# A minibinder at the sheet of a bacterial methyltransferase

Our target is a methyltransferase from a Deltaproteobacteria bacterium, possibly a single domain of the full protein. The site is broad, made largely of beta strands and their connecting loops, with a mixture of greasy and charged side chains.

Here is the target: MAEHQGRSARDGDPESGVQGPVRYAHNDYTEQSGPQRVRDLLGEEAERLLLGRFAVINVWKPIRGPVEQAPLAVCDARTIRPEDFVSTDLRYRDRTGEIYSLRWSPIHTWFYFPRMSADEAMLLKCFDSEPGRARFTAHSAFDDPGSPPDAPVRESIEVRTLAFFLAK

And here is our starting binder, 68 residues long: MPLEVEVPPSPDFQFYLIRLSSSSGSSELIAEFVRAMREIARDGRVVVRDDARSLTSEEFWRAAGARR

Predicted structure:
């Protein structure tokens, strides 16, 4: 299952309908909203599928590269404690979603790939229903101090996928 | 265009970087995703680049929303 979310673009241009990179640390789903997204998309079939393990995996790529502005960083899940996540409601035109915001902690370690090209993509596991695994991937854009002052606006595409593990 | 994809059991992962073989369109991105998941299931990881840079929490926080 896949869902296209659209692309990020230059901040501060609402007349074009363009959206900028997300600059706050978050994970797209919570313990509650992950399963709820499956129910919303799959109706009656969802209850069968939710008996097994599932994951939500975002596929993120730049449309134009190399990325020179607002690269995407991910936080190492091994450095995140459960209390670092704060449930936050987002309201969309056609639905309400709950996400996790990530509060600051001195022990968090973040990673990014410099100058990602348009033929590269990140896979981000934003929900995994199985306990004892990395369950979430907190992520955010950030201001890379190495960015040229005239770096082009980052444009990207994101596709959300549902992965169902038919055994177990 | 909705796709029903049966994905084999995967190893535990948080994130990966992959290289796309053909296209930037959303439907072909799904196909590249399926291919990458099969490779991860086969050998445990797919790593296209080993030059990830790390940031401490203070470095990231300063860069993500702190005043510059």
């Amino acid at each position: 299952m896949a869902e296209h979310q659209g692309r990020s673009a230059r901040d501060g241009d609402p007349e074009s309908g363009v959206q900028g990179p997300v600059r706050y640390a978050h994970n797209d789903y919570t313990e509650q909203s992950g399963p709820q997204r499956v129910r919303d998309l799959l109706g009656e079939e969802a209850e069968r599928l939710l008996l097994g393990r599932f994951a939500v995996i975002n596929v993120w790529k730049p449309i134009r590269g190399p990325v020179e502005q607002a690269p995407l960083a991910v936080c190492d899940a091994r450095t995140i404690r459960p209390e670092d996540f704060v449930s936050t409601d987002l309201r969309y035109r056609d639905r309400t979603g709950e996400i996790y915001s990530l509060r600051w902690s001195p022990i968090h370690t973040w990673f990014y790939f410099p100058r990602m090209s348009a033929d590269e993509a990140m896979l981000l596991k934003c929900f995994d229903s199985e306990p004892g695994r990395a369950r979430f991937t907190a992520h955010s854009a950030f201001d890379d101090p190495g960015s040229p002052p005239d770096a082009p606006v980052r444009e990207s595409i994101e596709v959300r996928t549902l992965a169902f593990f038919l055994a177990k | 265009m909705p796709l029903e994809v049966e994905v084999p059991p995967s190893p535990d992962f948080q994130f990966y970087l992959i290289r796309l073989s053909s296209s930037s369109g959303s439907s072909e991105l799904i196909a590249e995703f399926v291919r990458a998941m099969r490779e991860i299931a086969r050998d445990g990881r797919v790593v296209v680049r080993d030059d990830a840079r790390s940031l401490t929490s203070e470095e990231f926080w300063r860069a993500a929303g702190a005043r510059r």

Every structure and binding effect we discuss is computed, and none has been measured. Each round swaps binder residues in the best design so far and is judged against that design.

## The central strand and the loops around the site

Round 1 makes Arg19→Tyr + Ser24→Asp + Ala52→Ile + Trp61→Leu. Arg19 forms salt bridges with the target's Asp119 and Glu120, while the others touch its Lys61 (faintly), Phe113 and Trp104, respectively. As a result, predicted affinity decreases. No reliable complex emerges, so the lost charge pairing is only one suspect.

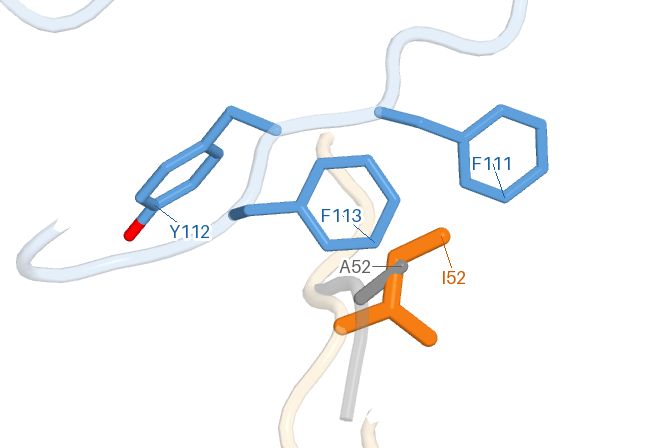
Ala52→Ile near the target's Phe111, Tyr112 and Phe113, with the old side chain gray, the new one orange and target residues blue. Throughout, dashed lines are the polar contacts of just the one model drawn; the discussion ignores those that don't recur across predictions.

Round 2 is Gln14→Pro + Leu17→Phe. Gln14 hydrogen-bonds to the target's backbone at Cys75, Ala77 and Lys125, and Leu17 nestles against its Phe113, Met116, Glu120 and Met122. Modelled binding deteriorates. The binder shifts, and neither new residue keeps a stable contact. Proline lacks both glutamine's side-chain amide and a backbone NH, which probably undoes that network.

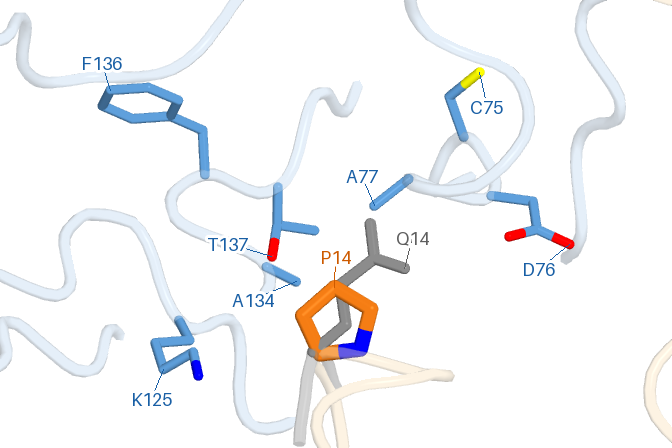
Gln14→Pro near the target's Cys75, Ala77 and Lys125.

Round 3 tries Asp12→Ala + Ser57→His. Asp12 pairs with the target's Lys125, and Ser57 hydrogen-bonds to its Trp104 and the backbone of Ser105. In predicted binding, this is a long step backward. The binder has no dependable placement, perhaps because alanine drops the charge while histidine crowds a serine-sized niche.

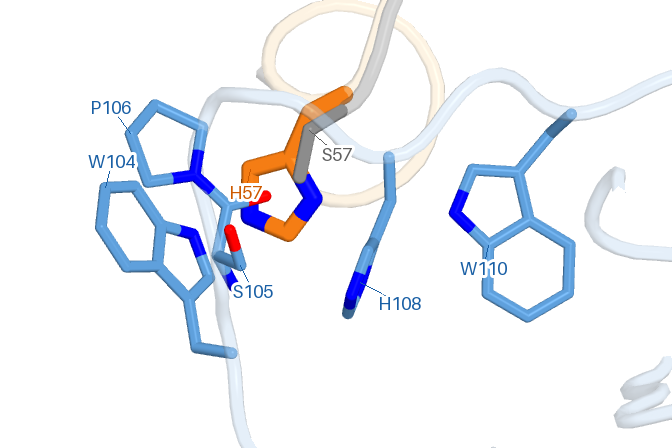
Ser57→His near the target's Trp104, Ser105 and His108.

Round 4 brings Ser24→Tyr + Leu55→Glu. Ser24 grazes the target's Lys61; Leu55 pairs backbones with its Trp110 and lies against Tyr112 and Phe142. Computed affinity falls sharply, and the docking becomes uncertain. Burying a carboxylate among aromatic rings is a plausible cost.

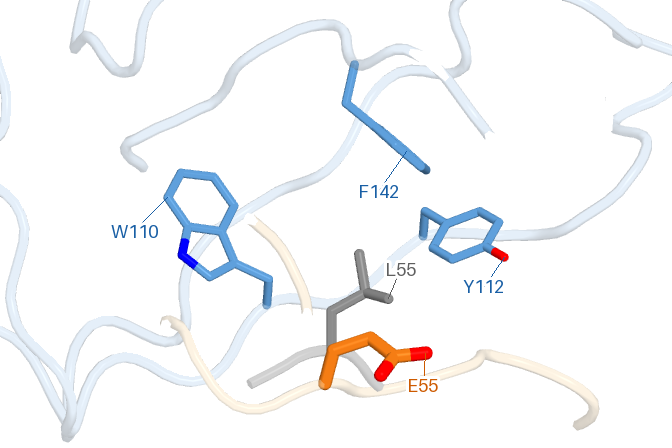
Leu55→Glu near the target's Trp110, Tyr112 and Phe142.

Round 5, Asp12→Ile + Ser57→Leu, revisits the binder's links to the target's Lys125 and Trp104. Predicted binding deteriorates badly, with no trustworthy complex. Both attempts at this pair suggest that a small polar group matters, though we cannot say at which position.

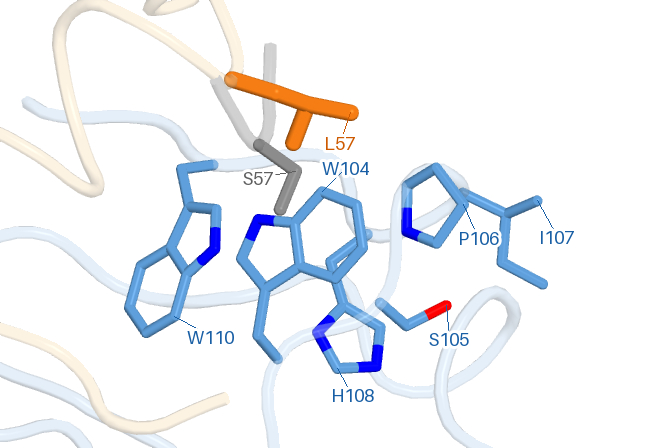
Ser57→Leu near the target's Trp104, Pro106 and His108.

Round 6 combines Phe13→Tyr + Gln14→Asp + Leu20→Met + Ala36→Ile. On the target, Phe13 touches Ile57 and Lys125, Gln14 holds its hydrogen-bond network, Leu20 sits between Lys61 and Ala121, and Ala36 brushes Leu123. The prediction is a major step back, without a settled arrangement. Aspartate cannot donate glutamine's side-chain hydrogen bonds, which may contribute.

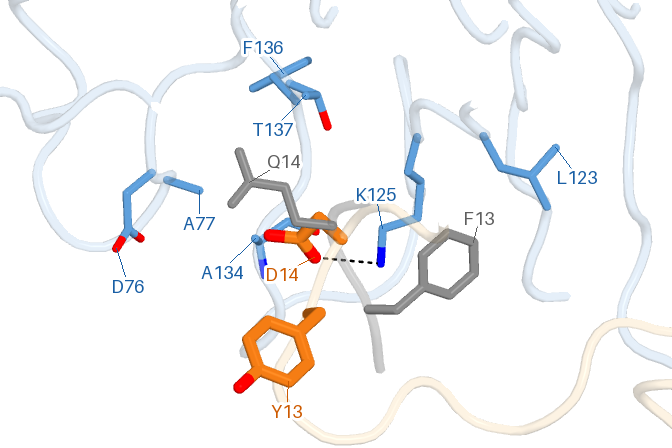
Gln14→Asp + Phe13→Tyr near the target's Asp76, Ala77 and Lys125.

Round 7 makes Glu6→Asp + Gln14→Tyr + Glu58→Met + Ala63→His. Gln14 has the same network, and the others touch the target's Leu166, Trp104 (lightly) and Phe142, respectively. Expected affinity decreases, and the binder's position is again unclear. Glutamine may fit this pocket especially well, but it never changes alone.

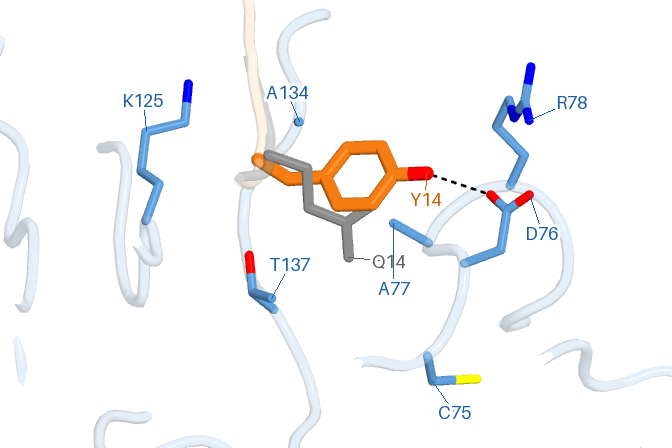
Gln14→Tyr near the target's Cys75, Ala77 and Thr137.

## The first helix and the outer strands

Still working from the starting binder, round 8 makes Leu17→Val + Ser26→Arg. Leu17 occupies the patch by the target's Phe113 and Met122, while Ser26 just reaches its Ile157 and Val159. Modelled binding improves greatly, and we carry both swaps forward. Val17 keeps leucine's partners. Arg26 leans on the target's Val159 and hydrogen-bonds to its Ser16 backbone, and binder Pro2 gains the target's Leu41 and Arg160. Valine's liking for strands and arginine's reach could both help.

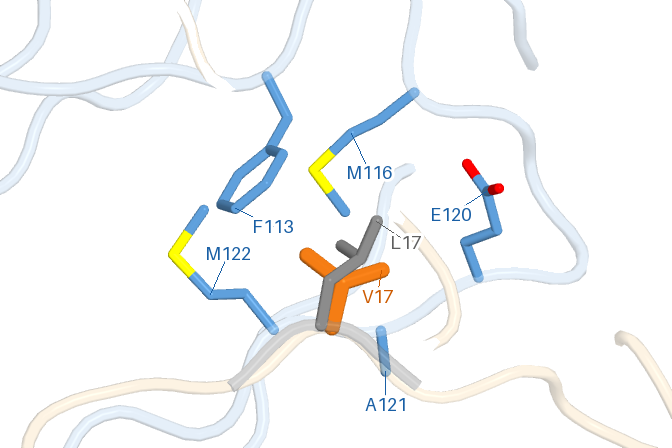
Leu17→Val near the target's Phe113, Met116 and Met122.

Round 9 is Glu6→Arg + Tyr16→Leu + Arg38→Glu + Arg67→Pro. Glu6 touches the target's Leu166, Tyr16 pairs backbones with its Leu123, and neither arginine has a lasting contact. In predicted binding, this is an advance, and it becomes the best design so far. Arg6 meets the target's His4, while positions 38 and 67 stay uninvolved. Leu16 keeps the pairing and adds side-chain contact with the target's Leu123, a possible source of the gain.

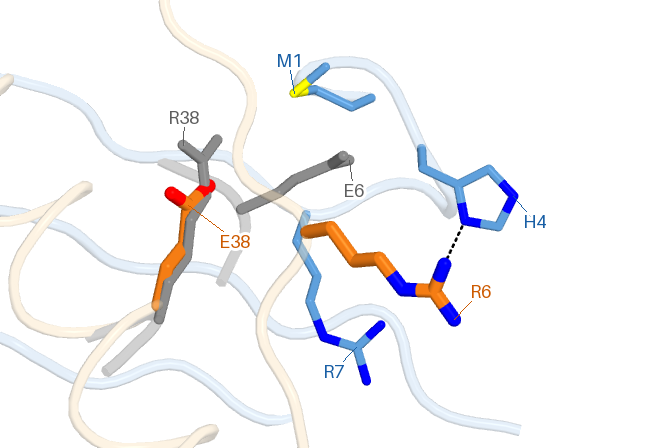
Glu6→Arg + Arg38→Glu near the target's Met1, His4 and Arg7, with the old binder laid onto the new pose.

Round 10 tries Ser10→Asp + Arg53→Val + Ser54→Arg + Ala64→Ser. Ser10 skims the target's Arg53 and Arg133. The binder's own Arg53 lies along the target's Tyr112, Ser54 touches its Phe111, and Ala64 grazes its Phe142. Computed affinity decreases. Asp10 makes salt bridges with both target arginines, Val53 keeps its partners, and Arg54 adds the target's Thr109. However, binder Val7 and Leu20 lose contacts, so local gains may be outweighed elsewhere.

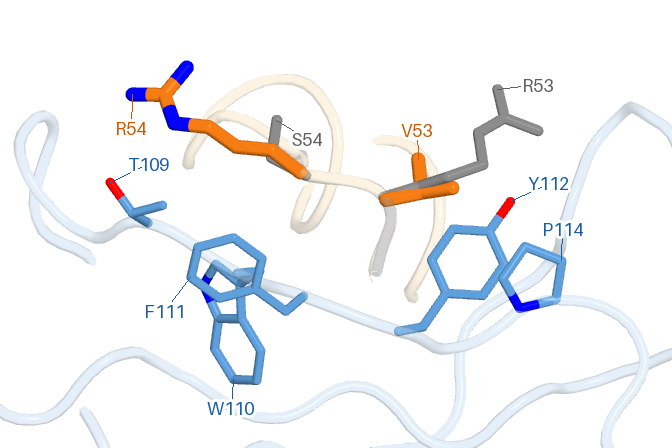
Arg53→Val + Ser54→Arg near the target's Thr109, Phe111 and Tyr112.

## The hydrophobic patches

Round 11 brings Pro8→Met + Pro11→Ser + Val17→Phe + Leu55→Val. The prolines touch little. Val17 rests on the target's Phe113 and Met116, and Leu55 on its Tyr112 and Phe142. Predicted binding deteriorates severely, leaving no credible placement. Phenylalanine may be too bulky at 17, as round 2 also suggests, though removing prolines could loosen the loop.

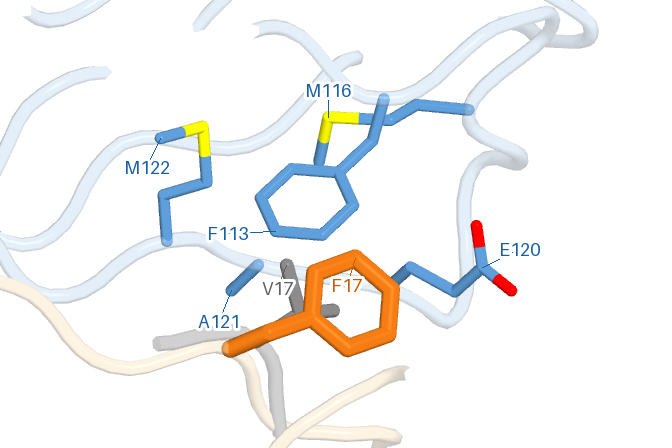
Val17→Phe near the target's Phe113, Met116 and Met122.

Round 12 makes Leu29→Ala + Ala52→Ile. Leu29 covers the target's Val59, Lys61, Ile157 and Val159, and Ala52 sits against its Phe111 and Phe113. By computation, this is a large step backward. Ile52 keeps the same partners, but Ala29 loses hold, and binder Val17 and Leu20 shed contacts. Alanine is probably too short to fill that greasy patch.

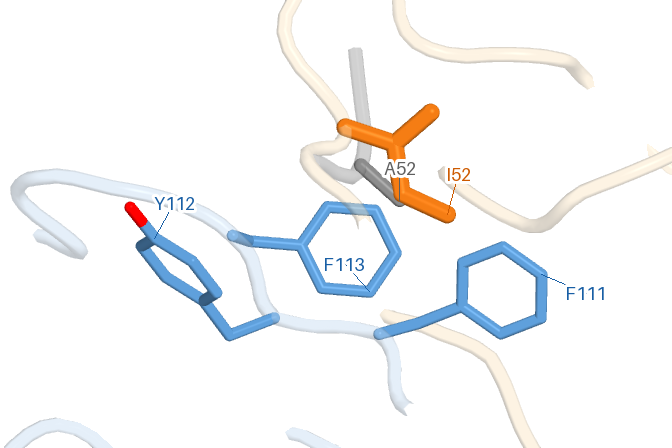
Ala52→Ile near the target's Phe111, Tyr112 and Phe113.

Round 13 is Pro11→Ala + Leu16→Tyr. Pro11 brushes the target's Arg133, and Leu16 meets its Leu123 through backbone and side chain. Expected affinity goes down. Ala11 gains a backbone hydrogen bond to the target's Arg53, while Tyr16 keeps only the backbone pairing. Together with round 9, this suggests leucine fits better, although neither round isolates it.

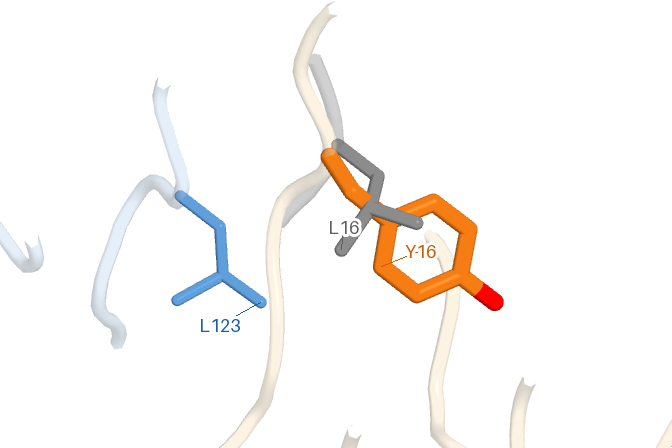
Leu16→Tyr beside the target's Leu123.

## The acidic turn and the edges of the site

Round 14 tries Leu20→Val + Ala66→Gln. Leu20 touches the target's Lys61 and the stretch from Asp119 to Ala121, while Ala66 faintly contacts its Arg23. Modelled binding improves, and we keep both swaps. Val20 retains leucine's partners, and binder Ser22 now hydrogen-bonds to the target's Lys61. Gln66 reaches the target's Tyr24 and bonds to its Ala25 backbone. A snugger loop and a new polar anchor may each contribute.

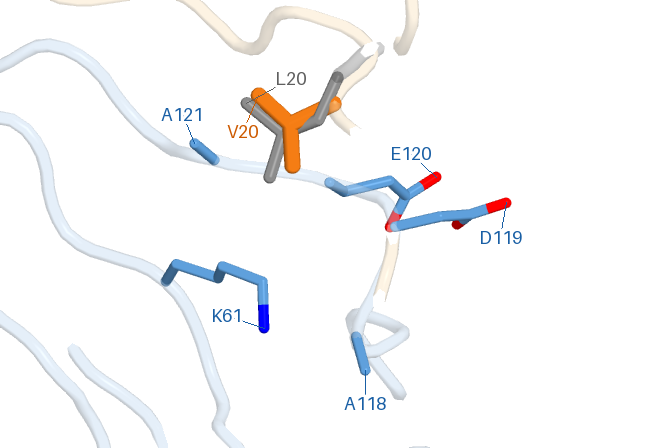
Leu20→Val near the target's Lys61, Asp119 and Ala121.

Round 15 makes Pro8→Arg + Arg49→His. Pro8 skims the target's Phe165 and Leu166. Arg49 lies on its Phe113, bonds to its Pro114 backbone and forms a salt bridge with its Glu120. For predicted binding, this is a big setback. Neither replacement holds a contact, and the binder's first strand loses interactions. Histidine, shorter and mostly neutral, is unlikely to replace arginine's bridge.

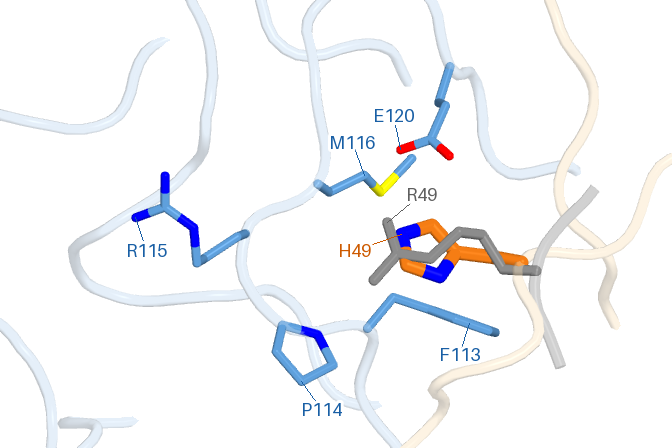
Arg49→His near the target's Phe113, Pro114 and Glu120.

Round 16 combines Arg6→Met + Val17→Ser + Ala52→Ser + Phe60→Met. On the target, Arg6 grazes Glu45 and Leu166, Val17 and Ala52 flank Phe113, and Phe60 sits among Ala73, Trp110, Ser140 and Phe142. Computed affinity drops steeply. The binder moves and Met6 loses touch. Ser52 and Met60 keep their partners, but Ser17 retains only the target's Phe113, suggesting that serine is too small and polar there.

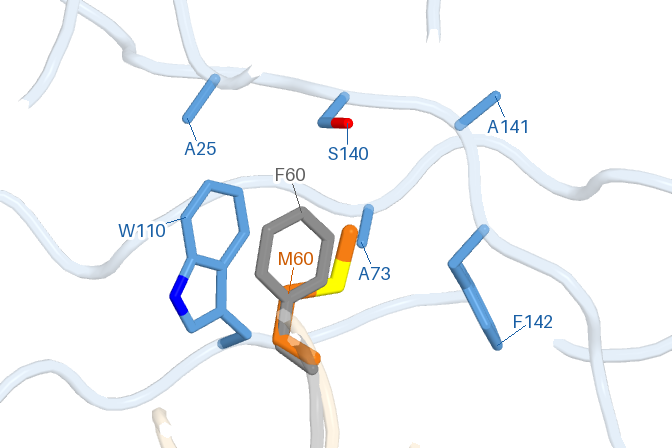
Phe60→Met near the target's Ala73, Trp110 and Phe142.

Round 17 is Val20→Leu + Arg26→Ala. Val20 sits by the target's Lys61 and Asp119, and Arg26 against its Ile157 and Val159. Predicted binding deteriorates. Ala26 trades that patch for the target's His4. Leu20 keeps its partners, but binder Ser22 loses the hydrogen bond gained in round 14, hinting that valine helps seat the loop.

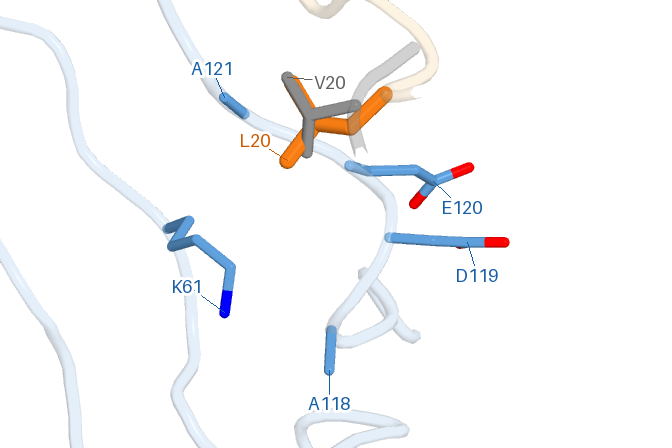
Val20→Leu near the target's Lys61, Ala118 and Asp119.

Round 18 brings Arg19→His + Ala64→Trp. Arg19 bridges the target's Asp119 and Glu120, while Ala64 lightly touches its Arg23 and Phe142. In the model, binding takes a large step back. Trp64 makes new contacts, including hydrogen bonds to the target's Arg23 and Ser140. His19 still touches the target's Asp119 but forms no salt bridge, a loss that may outweigh those additions.

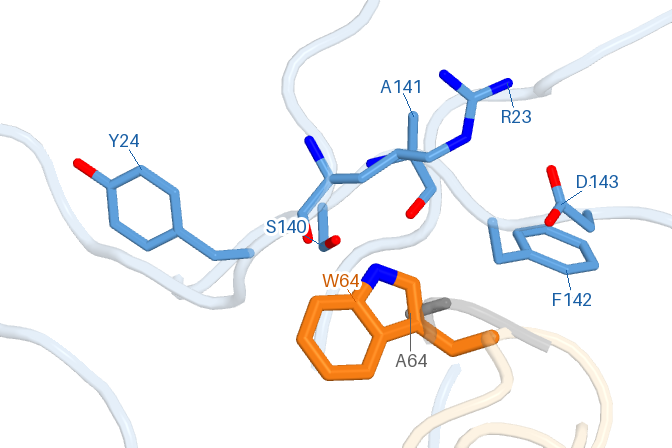
Ala64→Trp near the target's Arg23, Tyr24, Ser140 and Phe142.

Round 19 makes Leu3→Glu + Arg19→Phe. Leu3 pairs backbones with the target's Arg160 and Leu162, and Arg19 holds its salt bridges. Expected affinity decreases sharply. The binder repositions, leaving Glu3 without a stable partner and Phe19 by the target's Thr161. Lost strand pairing and lost charge could both be responsible.

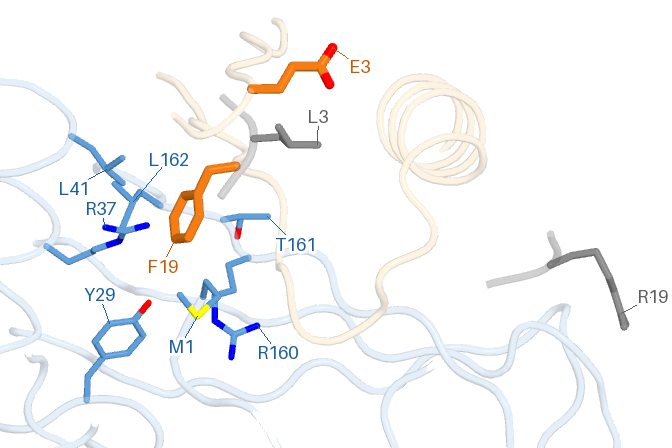
Arg19→Phe + Leu3→Glu near the target's Arg160, Thr161 and Leu162, with the old binder laid onto the new pose.

## The whole interface

The best design overall comes from round 14 and also carries the swaps of rounds 8 and 9. Its interface is confidently modelled, and its predicted binding is far better than the starting binder's.

Here is its sequence: MPLEVRVPPSPDFQFLVIRVSSSSGRSELIAEFVRAMEEIARDGRVVVRDDARSLTSEEFWRAAGQPR

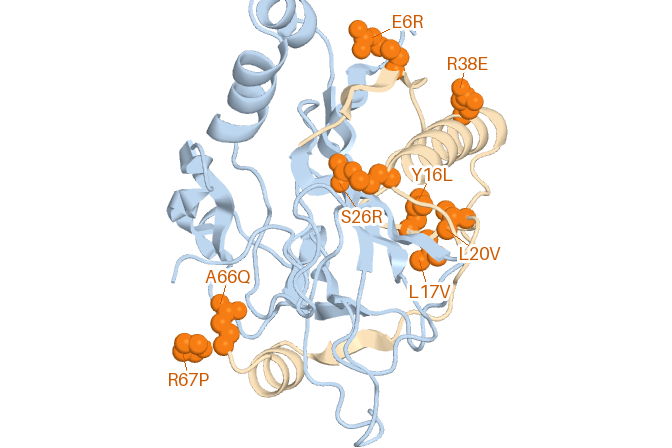
The final complex, with the target pale blue, the binder pale orange and side chains that differ from the start as orange spheres.

So what does this target want? Because swaps always come in groups, each preference is an inference. The predictions favor backbone pairing at several strand edges: binder residues 3 to 7 along the target's Arg160 to Leu166, residues 14 to 20 along its Lys125 to Asp119, and residues 53 to 57 along its Tyr112 to His108.

They favor modest aliphatic side chains on the binder's central strand and its turn, with Leu16, Val17 and Val20. Binder Leu29 and Phe33 cover the patch around the target's Val59, with the long Arg26 alongside, while Leu55 and Phe60 meet the aromatic cluster around its Phe142.

They also favor specific polar partners: binder Arg19 and Arg49 at the target's acidic Asp119 and Glu120, Asp12 at its Lys125, and Gln14, Ser57 and Gln66 bonding to its backbone.

The predictions discourage stripping those charges, replacing Gln14, enlarging Ser57, shrinking Leu29, making position 55 acidic, or putting phenylalanine or serine at 17. Extra contacts at the rim do not appear to make up for losing these anchors.